Editing a nanobody against a Rhizobium RelE/StbE family toxin

The starting design is a 124-residue nanobody (VHH) that modelling cannot place reliably on its target, an addiction module toxin of the RelE/StbE family from Rhizobium.

Target sequence: MPSVRLTQHALRDLERMRAFLRSKNAAAAKKASTKIVQTIQMLSSQPDMGRPIEDSQRGLRELIVRFGHDGYVVLYQYIGEEVLIAAIRHGREDGYK

Starting design: EVQLVESGGGVVQPGGSLRLSCAASGFLILLYELYWYRQAAGIERELIASIRVGGITHYVDSVKGRFTISRDNSENTMYLQMNSLRAEDTGLYYCAAGIFGLGGEDSEDDYDYWGQGTLVTVSS

Predicted complex (target, then binder):
């Protein structure tokens, strides 16, 4: 089973999300965090479940975490025996909607 | 089955060192805030060190400079390096994990998992 790791960028994303969630509703924050963690943990057994990013030579994939209205998007690489979480963002952070 | 298991406790002389481990099974620690608690006889359990998902650490004054908390997400294990041990460090050491987003506060009721403890005795 592949190892799952986070990049420094993804760690900073989590710290940013943590600060945002702590400033809001504690119960909603726990539910969102739980859903994100459960979905990421599935990558340890289903590392190719995320959608490949079509023009990427980097092996990048997107995994949608369904939660609330917008959800979250986990950007990761699956190469060899490793899953590397590259970024985590709220669904509306793209600004293209 | 989900659990945290502490190890590395024992008897040591004052000034000595010990390294505690907290191994997780049934879940991945990489998205958890991790904590070490200590309980001396007749006293309530106290938080002594914490480490966030991002690696930011916090220590209570009584252990600052002597103890180092760390995590190894690839081994699914947290550690506590204890140096310059004193008699007052004697107690039962527990690890705990809380899912990120709870703020890593001192709210024990919100932690998801607790270990059973490992005994540290500092005596001559």
């Amino acid at each position: 089973m592949p190892s799952v790791r986070l990049t420094q960028h993804a760690l900073r994303d989590l710290e940013r999300m943590r600060a945002f969630l702590r400033s809001k509703n504690a119960a909603a924050a726990k539910k969102a965090s739980t859903k994100i963690v459960q979905t990421i943990q599935m990558l340890s057994s289903q590392p190719d479940m995320g959608r490949p990013i079509e023009d990427s030579q980097r092996g990048l994939r997107e995994l949608i975490v369904r939660f609330g209205h917008d959800g979250y998007v986990v950007l990761y690489q699956y190469i060899g025996e490793e899953v590397l979480i590259a970024a985590i963002r709220h669904g509306r952070e793209d600004g293209y909607k | 089955e989900v659990q945290l298991v502490e190890s590395g406790g024992g008897v040591v002389q004052p000034g000595g060192s010990l390294r505690l481990s907290c191994a997780a099974s049934g879940f991945l620690i990489l998205l958890y805030e991790l904590y070490w608690y200590r309980q001396a006889a007749g006293i309530e359990r106290e938080l002594i060190a914490s480490i966030r998902v991002g690696g930011i650490t916090h220590y209570v004054d009584s252990v600052k400079g002597r103890f180092t908390i760390s995590r190894d997400n690839s081994e699914n294990t947290m550690y506590l390096q204890m140096n310059s041990l004193r008699a007052e460090d004697t107690g039962l050491y527990y690890c705990a994990a809380g899912i990120f987003g709870l703020g890593g506060e001192d709210s024990e009721d919100d932690y998801d998992y607790w270990g059973q403890g490992t005994l540290v005795t500092v005596s001559s």

Every structure here is computed, and every binding outcome is a prediction from a modelled interface, not a measurement. Residues are numbered sequentially along each chain, without an antibody numbering scheme. Each variant is made by editing the template, meaning the best binder so far, in its binding loops CDR1, CDR2 and CDR3.

1. Is the F100A variant a stronger binder? No, it is predicted to be weaker. The edit cuts an aromatic side chain in CDR3 down to a methyl group. Neither version has a dependable position on the target, so contacts cannot explain the loss. The starting design remains the template.

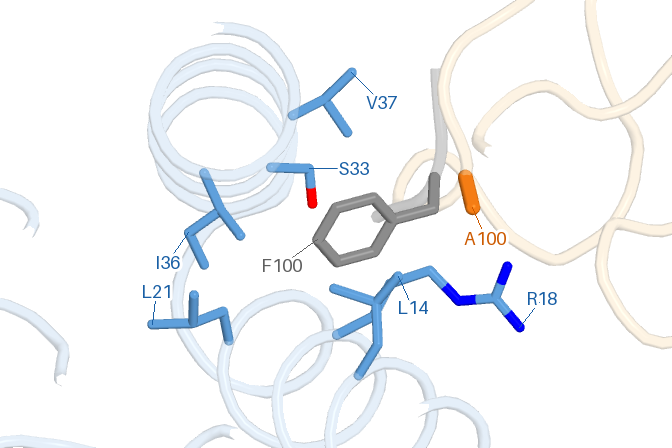
F100A is shown with target Leu14, Arg18 and Val37, with the old side chain gray, the new one orange and target residues blue. These views use one predicted model apiece and draw its polar contacts as dashes; the description keeps to bonds found in a majority of the models.

2. Does the F100D variant weaken or strengthen the association with the target? It weakens the predicted association. The same CDR3 ring gives way to a small, negatively charged side chain. Placement is still too uncertain to suggest a cause, and the edit is dropped.

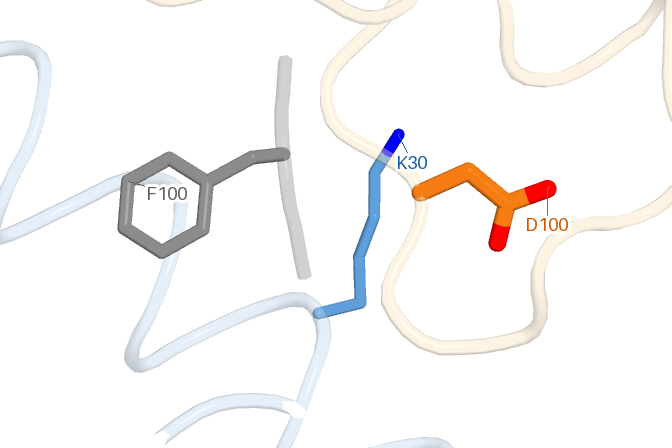
F100D is shown with target Lys30, with the old binder laid onto the new pose.

3. Judge the variant with F100S and L102Q: does binding drop? No, predicted binding holds about steady. Two hydrophobic CDR3 side chains become polar, yet the binder still finds no settled position. The template is unchanged.

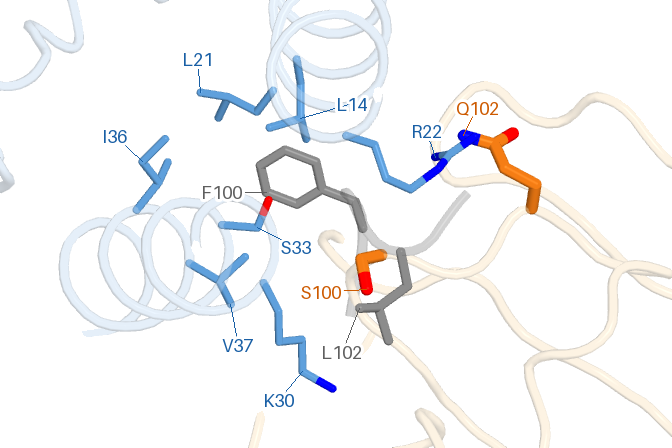
F100S and L102Q are shown with target Leu14, Leu21, Arg22 and Lys30.

4. What is the effect of R52A, G54P and I56L on binding? It is unfavourable: computed binding suffers. Together these CDR2 edits remove a positive charge, stiffen the backbone and reshape a hydrophobic side chain. No reliable contacts point to a culprit, and none of the edits is kept.

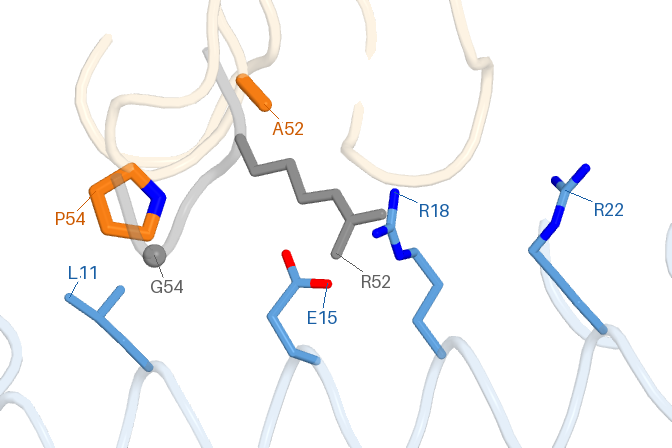
R52A and G54P are shown with target Leu11, Glu15, Arg18 and Arg22.

5. Is the variant with L30R and G103Q a stronger binder? No, it is expected to be weaker. CDR1 gains a long, charged side chain and CDR3 loses a flexible glycine. With the binder's position unresolved, the cause stays open and the template stands.

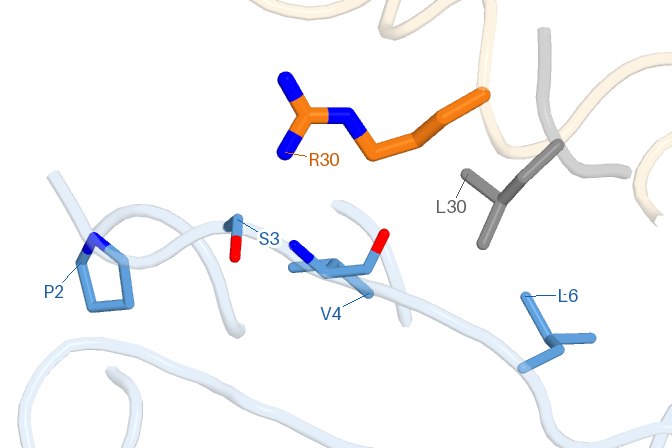
L30R is shown with target Pro2, Ser3, Val4 and Leu6.

6. Do V53I and G54T weaken or strengthen the association? They strengthen it in the model, and the binder now takes a well-defined position. In CDR2, Ile53 rests against target Leu11, while Thr54 grazes target Glu15 on the same helix. The added bulk may help seat the loop there, though the two edits cannot be credited separately. This variant becomes the template.

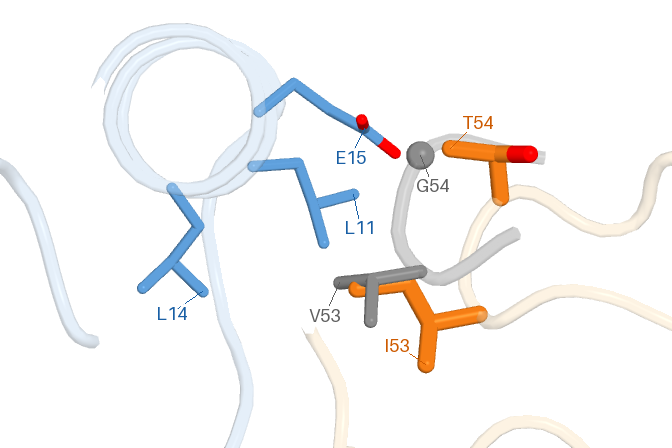
V53I and G54T are shown with target Leu11, Leu14 and Glu15.

7. Judge the L30A variant: does binding drop? No, predicted binding climbs sharply. In CDR1, Leu30 lies against Leu6 on a target strand, whereas Ala30 only brushes target Leu6 and Leu11. The gains come next door, where binder Leu31 adds a backbone hydrogen bond to target Arg18 and contact with target Gln41. A smaller side chain probably lets the loop settle more snugly. This apparently outweighs two other shifts: binder Glu33 nears the like-charged target Glu15, and binder Phe100 loses touch with target Leu14. L30A is carried forward.

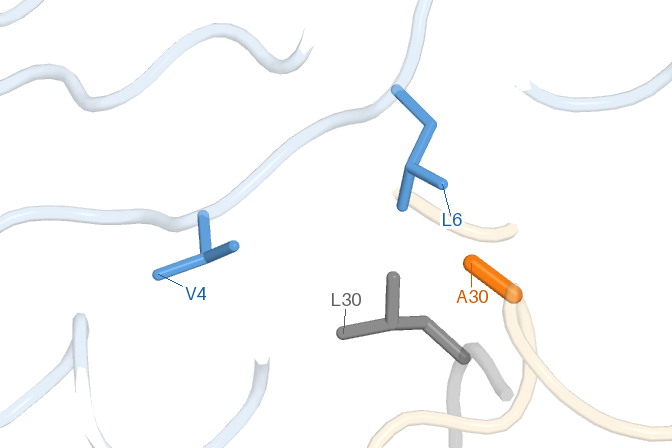
L30A is shown with target Val4 and Leu6.

8. How do L28I and I99V affect binding? They are neutral: predicted binding is essentially unaltered. Either side chain at CDR1 position 28 meets target Val4 and Gln41. In CDR3, Val99 keeps the contacts of Ile99 with target Ser33, Thr34 and Val37, along with its backbone hydrogen bond to target Arg18. These similar hydrophobic residues seem to do the same jobs, and the template stays.

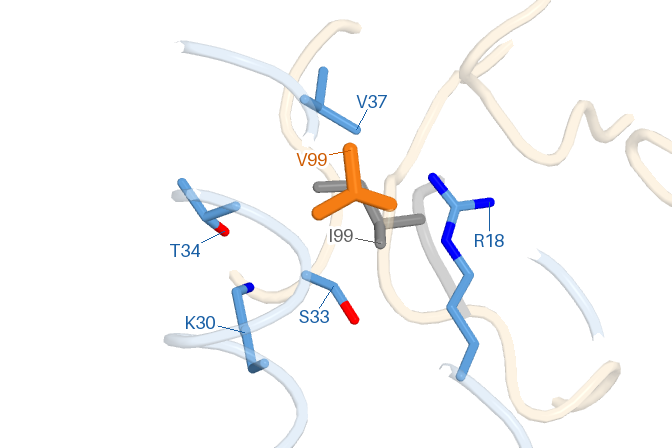
I99V is shown with target Arg18, Ser33, Thr34 and Val37.

9. Is the R52F variant a stronger binder? No, it is modelled as weaker. Arg52 in CDR2 forms a salt bridge with target Glu15, while Phe52 finds no lasting partner. Binder Thr54 also loses its hydrogen bond to that glutamate and its contacts with target Leu11 and Arg12. A bulky ring unable to donate a hydrogen bond probably suits this acidic spot poorly and unsettles the loop. The edit is discarded.

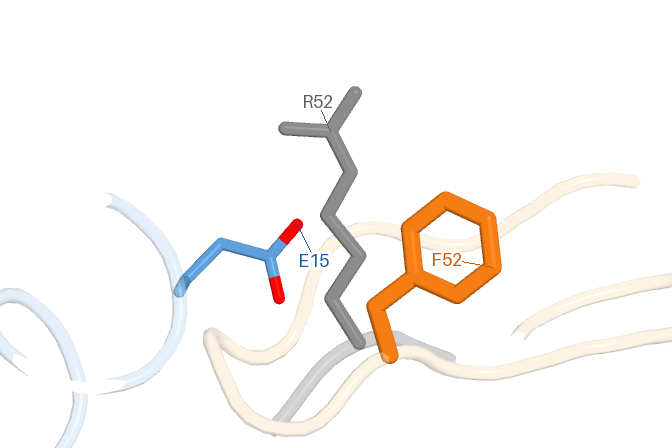
R52F is shown with target Glu15.

10. Do T54S and Y111I weaken or strengthen the association? They weaken the computed association. Binder Ser54 retains the hydrogen bond to target Glu15 but loses threonine's close fit against target Leu11, Arg12 and Glu15. CDR3 position 111 makes no persistent target contact with either residue. The missing methyl group at 54 is a plausible cause, although Y111I could act indirectly through loop shape. Neither edit is kept.

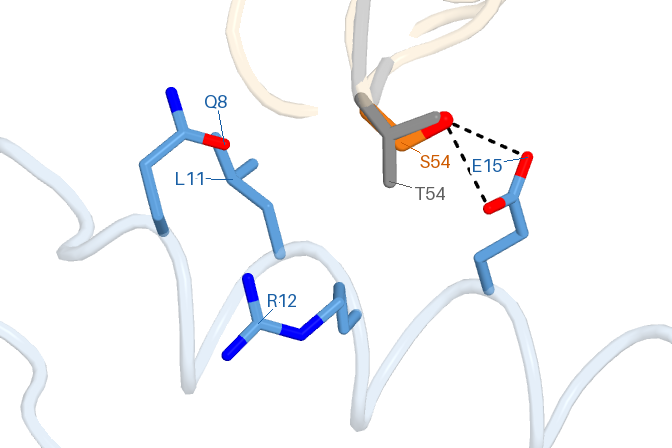
T54S is shown with target Gln8, Leu11, Arg12 and Glu15.

11. Judge the variant with E33D, I99V and F100A: does binding drop? No, it climbs in the prediction. Binder Val99 keeps its backbone hydrogen bond to target Arg18 and trades packing against target Thr34 for Arg18 and Lys30. The rest looks like loss. In CDR1, Asp33 gives up the salt bridge to target Arg18 and stays near target Glu15. Binder Ala100 only skims target Arg22 and Lys30, where the ring lay against both and Ala29. Binder Thr54 loses its contact with target Leu11 and its hydrogen bond to Glu15. The contacts do not readily explain the gain, and all three edits enter the template together.

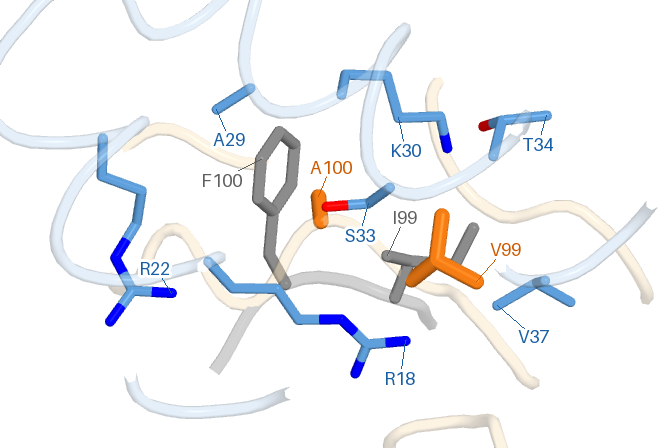
I99V and F100A are shown with target Arg18, Arg22, Lys30 and Ser33.

12. What do L28I and L102G do to binding? Very little: modelled binding stays about level. Binder Ile28 preserves the contacts with target Val4 and Gln41. In CDR3, Leu102 leans on target Arg22, which Gly102 hardly reaches, suggesting that this contact contributes little. The template is retained.

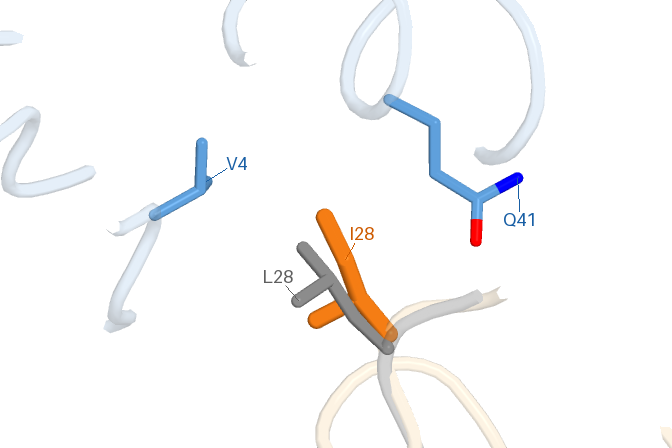
L28I is shown with target Val4 and Gln41.

13. Is the variant with L28I alone a stronger binder? No, it is predicted to bind about as well. Both isomers nestle against target Val4 and Gln41 and make a backbone hydrogen bond to the latter, so the branch point seems unimportant. Binder Ala100 gains firmer contact with target Lys30 without evident benefit. The template keeps Leu28.

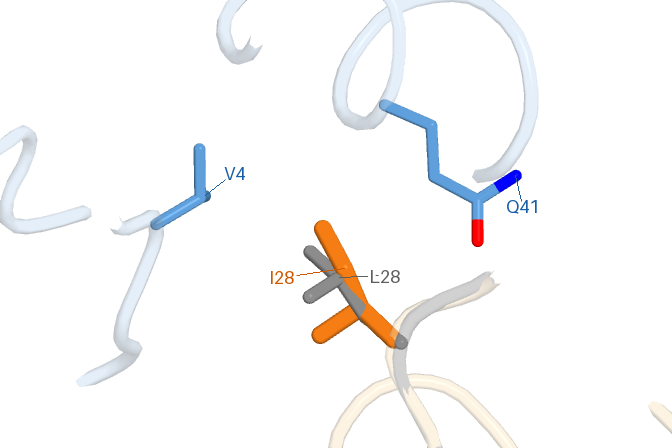
L28I is shown beside target Val4 and Gln41.

14. Do I29A and R52S weaken or strengthen the association? They strengthen the predicted association. Binder Ser52 replaces the salt bridge to target Glu15 with a hydrogen bond and removes a positive charge from beside target Arg22. Binder Thr54 regains its contact with target Leu11 and its hydrogen bond to Glu15, and binder Val99 adds a backbone hydrogen bond to target Ser33. Unlike phenylalanine, serine may relieve repulsion while still satisfying the glutamate. CDR1 position 29 has no lasting target contact before or after, but could contribute indirectly. Both edits join the template.

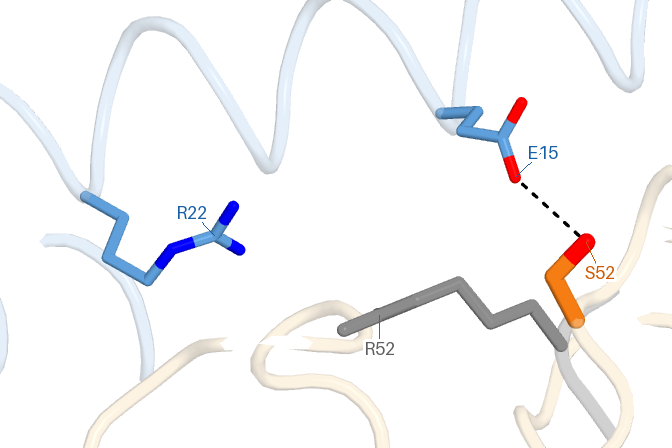
R52S is shown with target Glu15 and Arg22.

15. Judge the variant with L28I and L34M: does binding drop? No, it is expected to hold steady. Binder Ile28 again reproduces leucine's contacts with target Val4 and Gln41, and CDR1 position 34 does not consistently reach the target in either form. Neither edit is adopted.

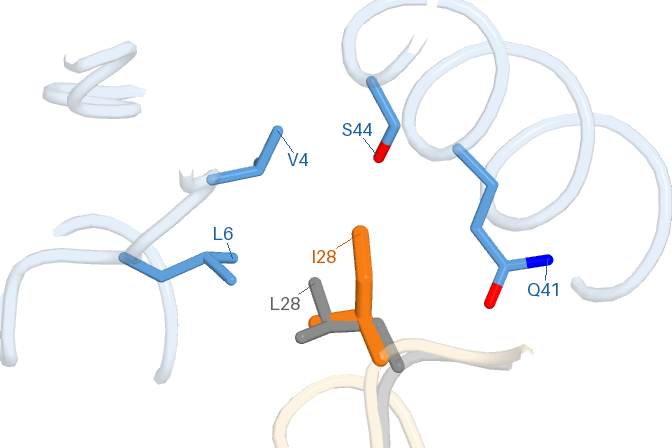
L28I is shown with target Val4, Leu6, Gln41 and Ser44.

16. What is the effect of A30R, I53Q and L102F on binding? It is strongly unfavourable: predicted binding falls steeply, and the binder can no longer be placed reliably. In the template, Ala30 lightly touches target Leu6 and Leu11, Ile53 fits against target Leu11, Leu14 and Glu15, and Leu102 grazes target Arg22. A long, charged arginine and a polar glutamine probably suit these target leucines poorly, though no edit is isolated. All three are rejected.

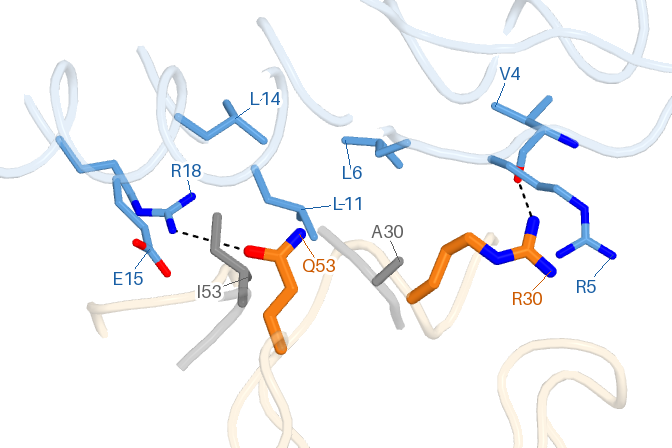
I53Q and A30R are shown with target Leu6, Leu11, Leu14 and Glu15.

The best design overall is variant 14, which carries I29A, L30A, E33D, R52S, V53I, G54T, I99V and F100A. It is predicted to bind far better than the starting design, and its interface is modelled with confidence.

Final design: EVQLVESGGGVVQPGGSLRLSCAASGFLAALYDLYWYRQAAGIERELIASISITGITHYVDSVKGRFTISRDNSENTMYLQMNSLRAEDTGLYYCAAGVAGLGGEDSEDDYDYWGQGTLVTVSS

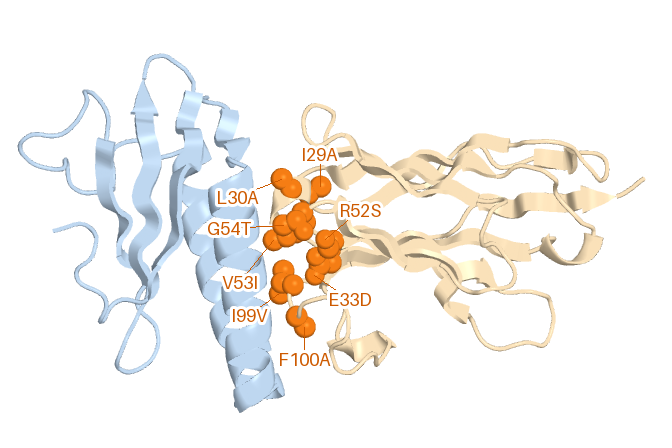
The whole final complex is shown with the target pale blue, the binder pale orange and side chains that differ from the start as orange spheres.

Against this target, the predictions favour a binder that uses all three loops. In CDR1 they favour hydrophobic side chains around a small residue at 30. Leucine or isoleucine at 28 meets target Val4 and Gln41, Leu31 covers target Leu6, Val37, Ile40 and Gln41, and Tyr32 rests on target Val37. Binder Asp33 forms a salt bridge with target Arg18 in the final model, although it remains near the like-charged Glu15.

In CDR2, the favoured arrangement is a hydrophobic isoleucine at 53 against target Leu11 and Leu14, flanked by serine at 52 and threonine at 54, both hydrogen bonded to target Glu15. In CDR3, modest side chains suffice at 99 and 100, where backbone hydrogen bonds link Val99 to target Arg18 and Ser33, and Ala100 to target Arg22. Target Lys30 takes a backbone hydrogen bond from binder Asp110 and a salt bridge from binder Asp112, two positions left untested.

The predictions argue against phenylalanine at 52 and prefer alanine to leucine at 30. Less certainly, because these edits come with others, they disfavour arginine at 30, glutamine at 53, and serine or proline at 54. Such preferences depend on context: alanine at 100 lowers predicted binding in the starting design, yet belongs to a favoured combination once CDR1 and CDR2 are seated.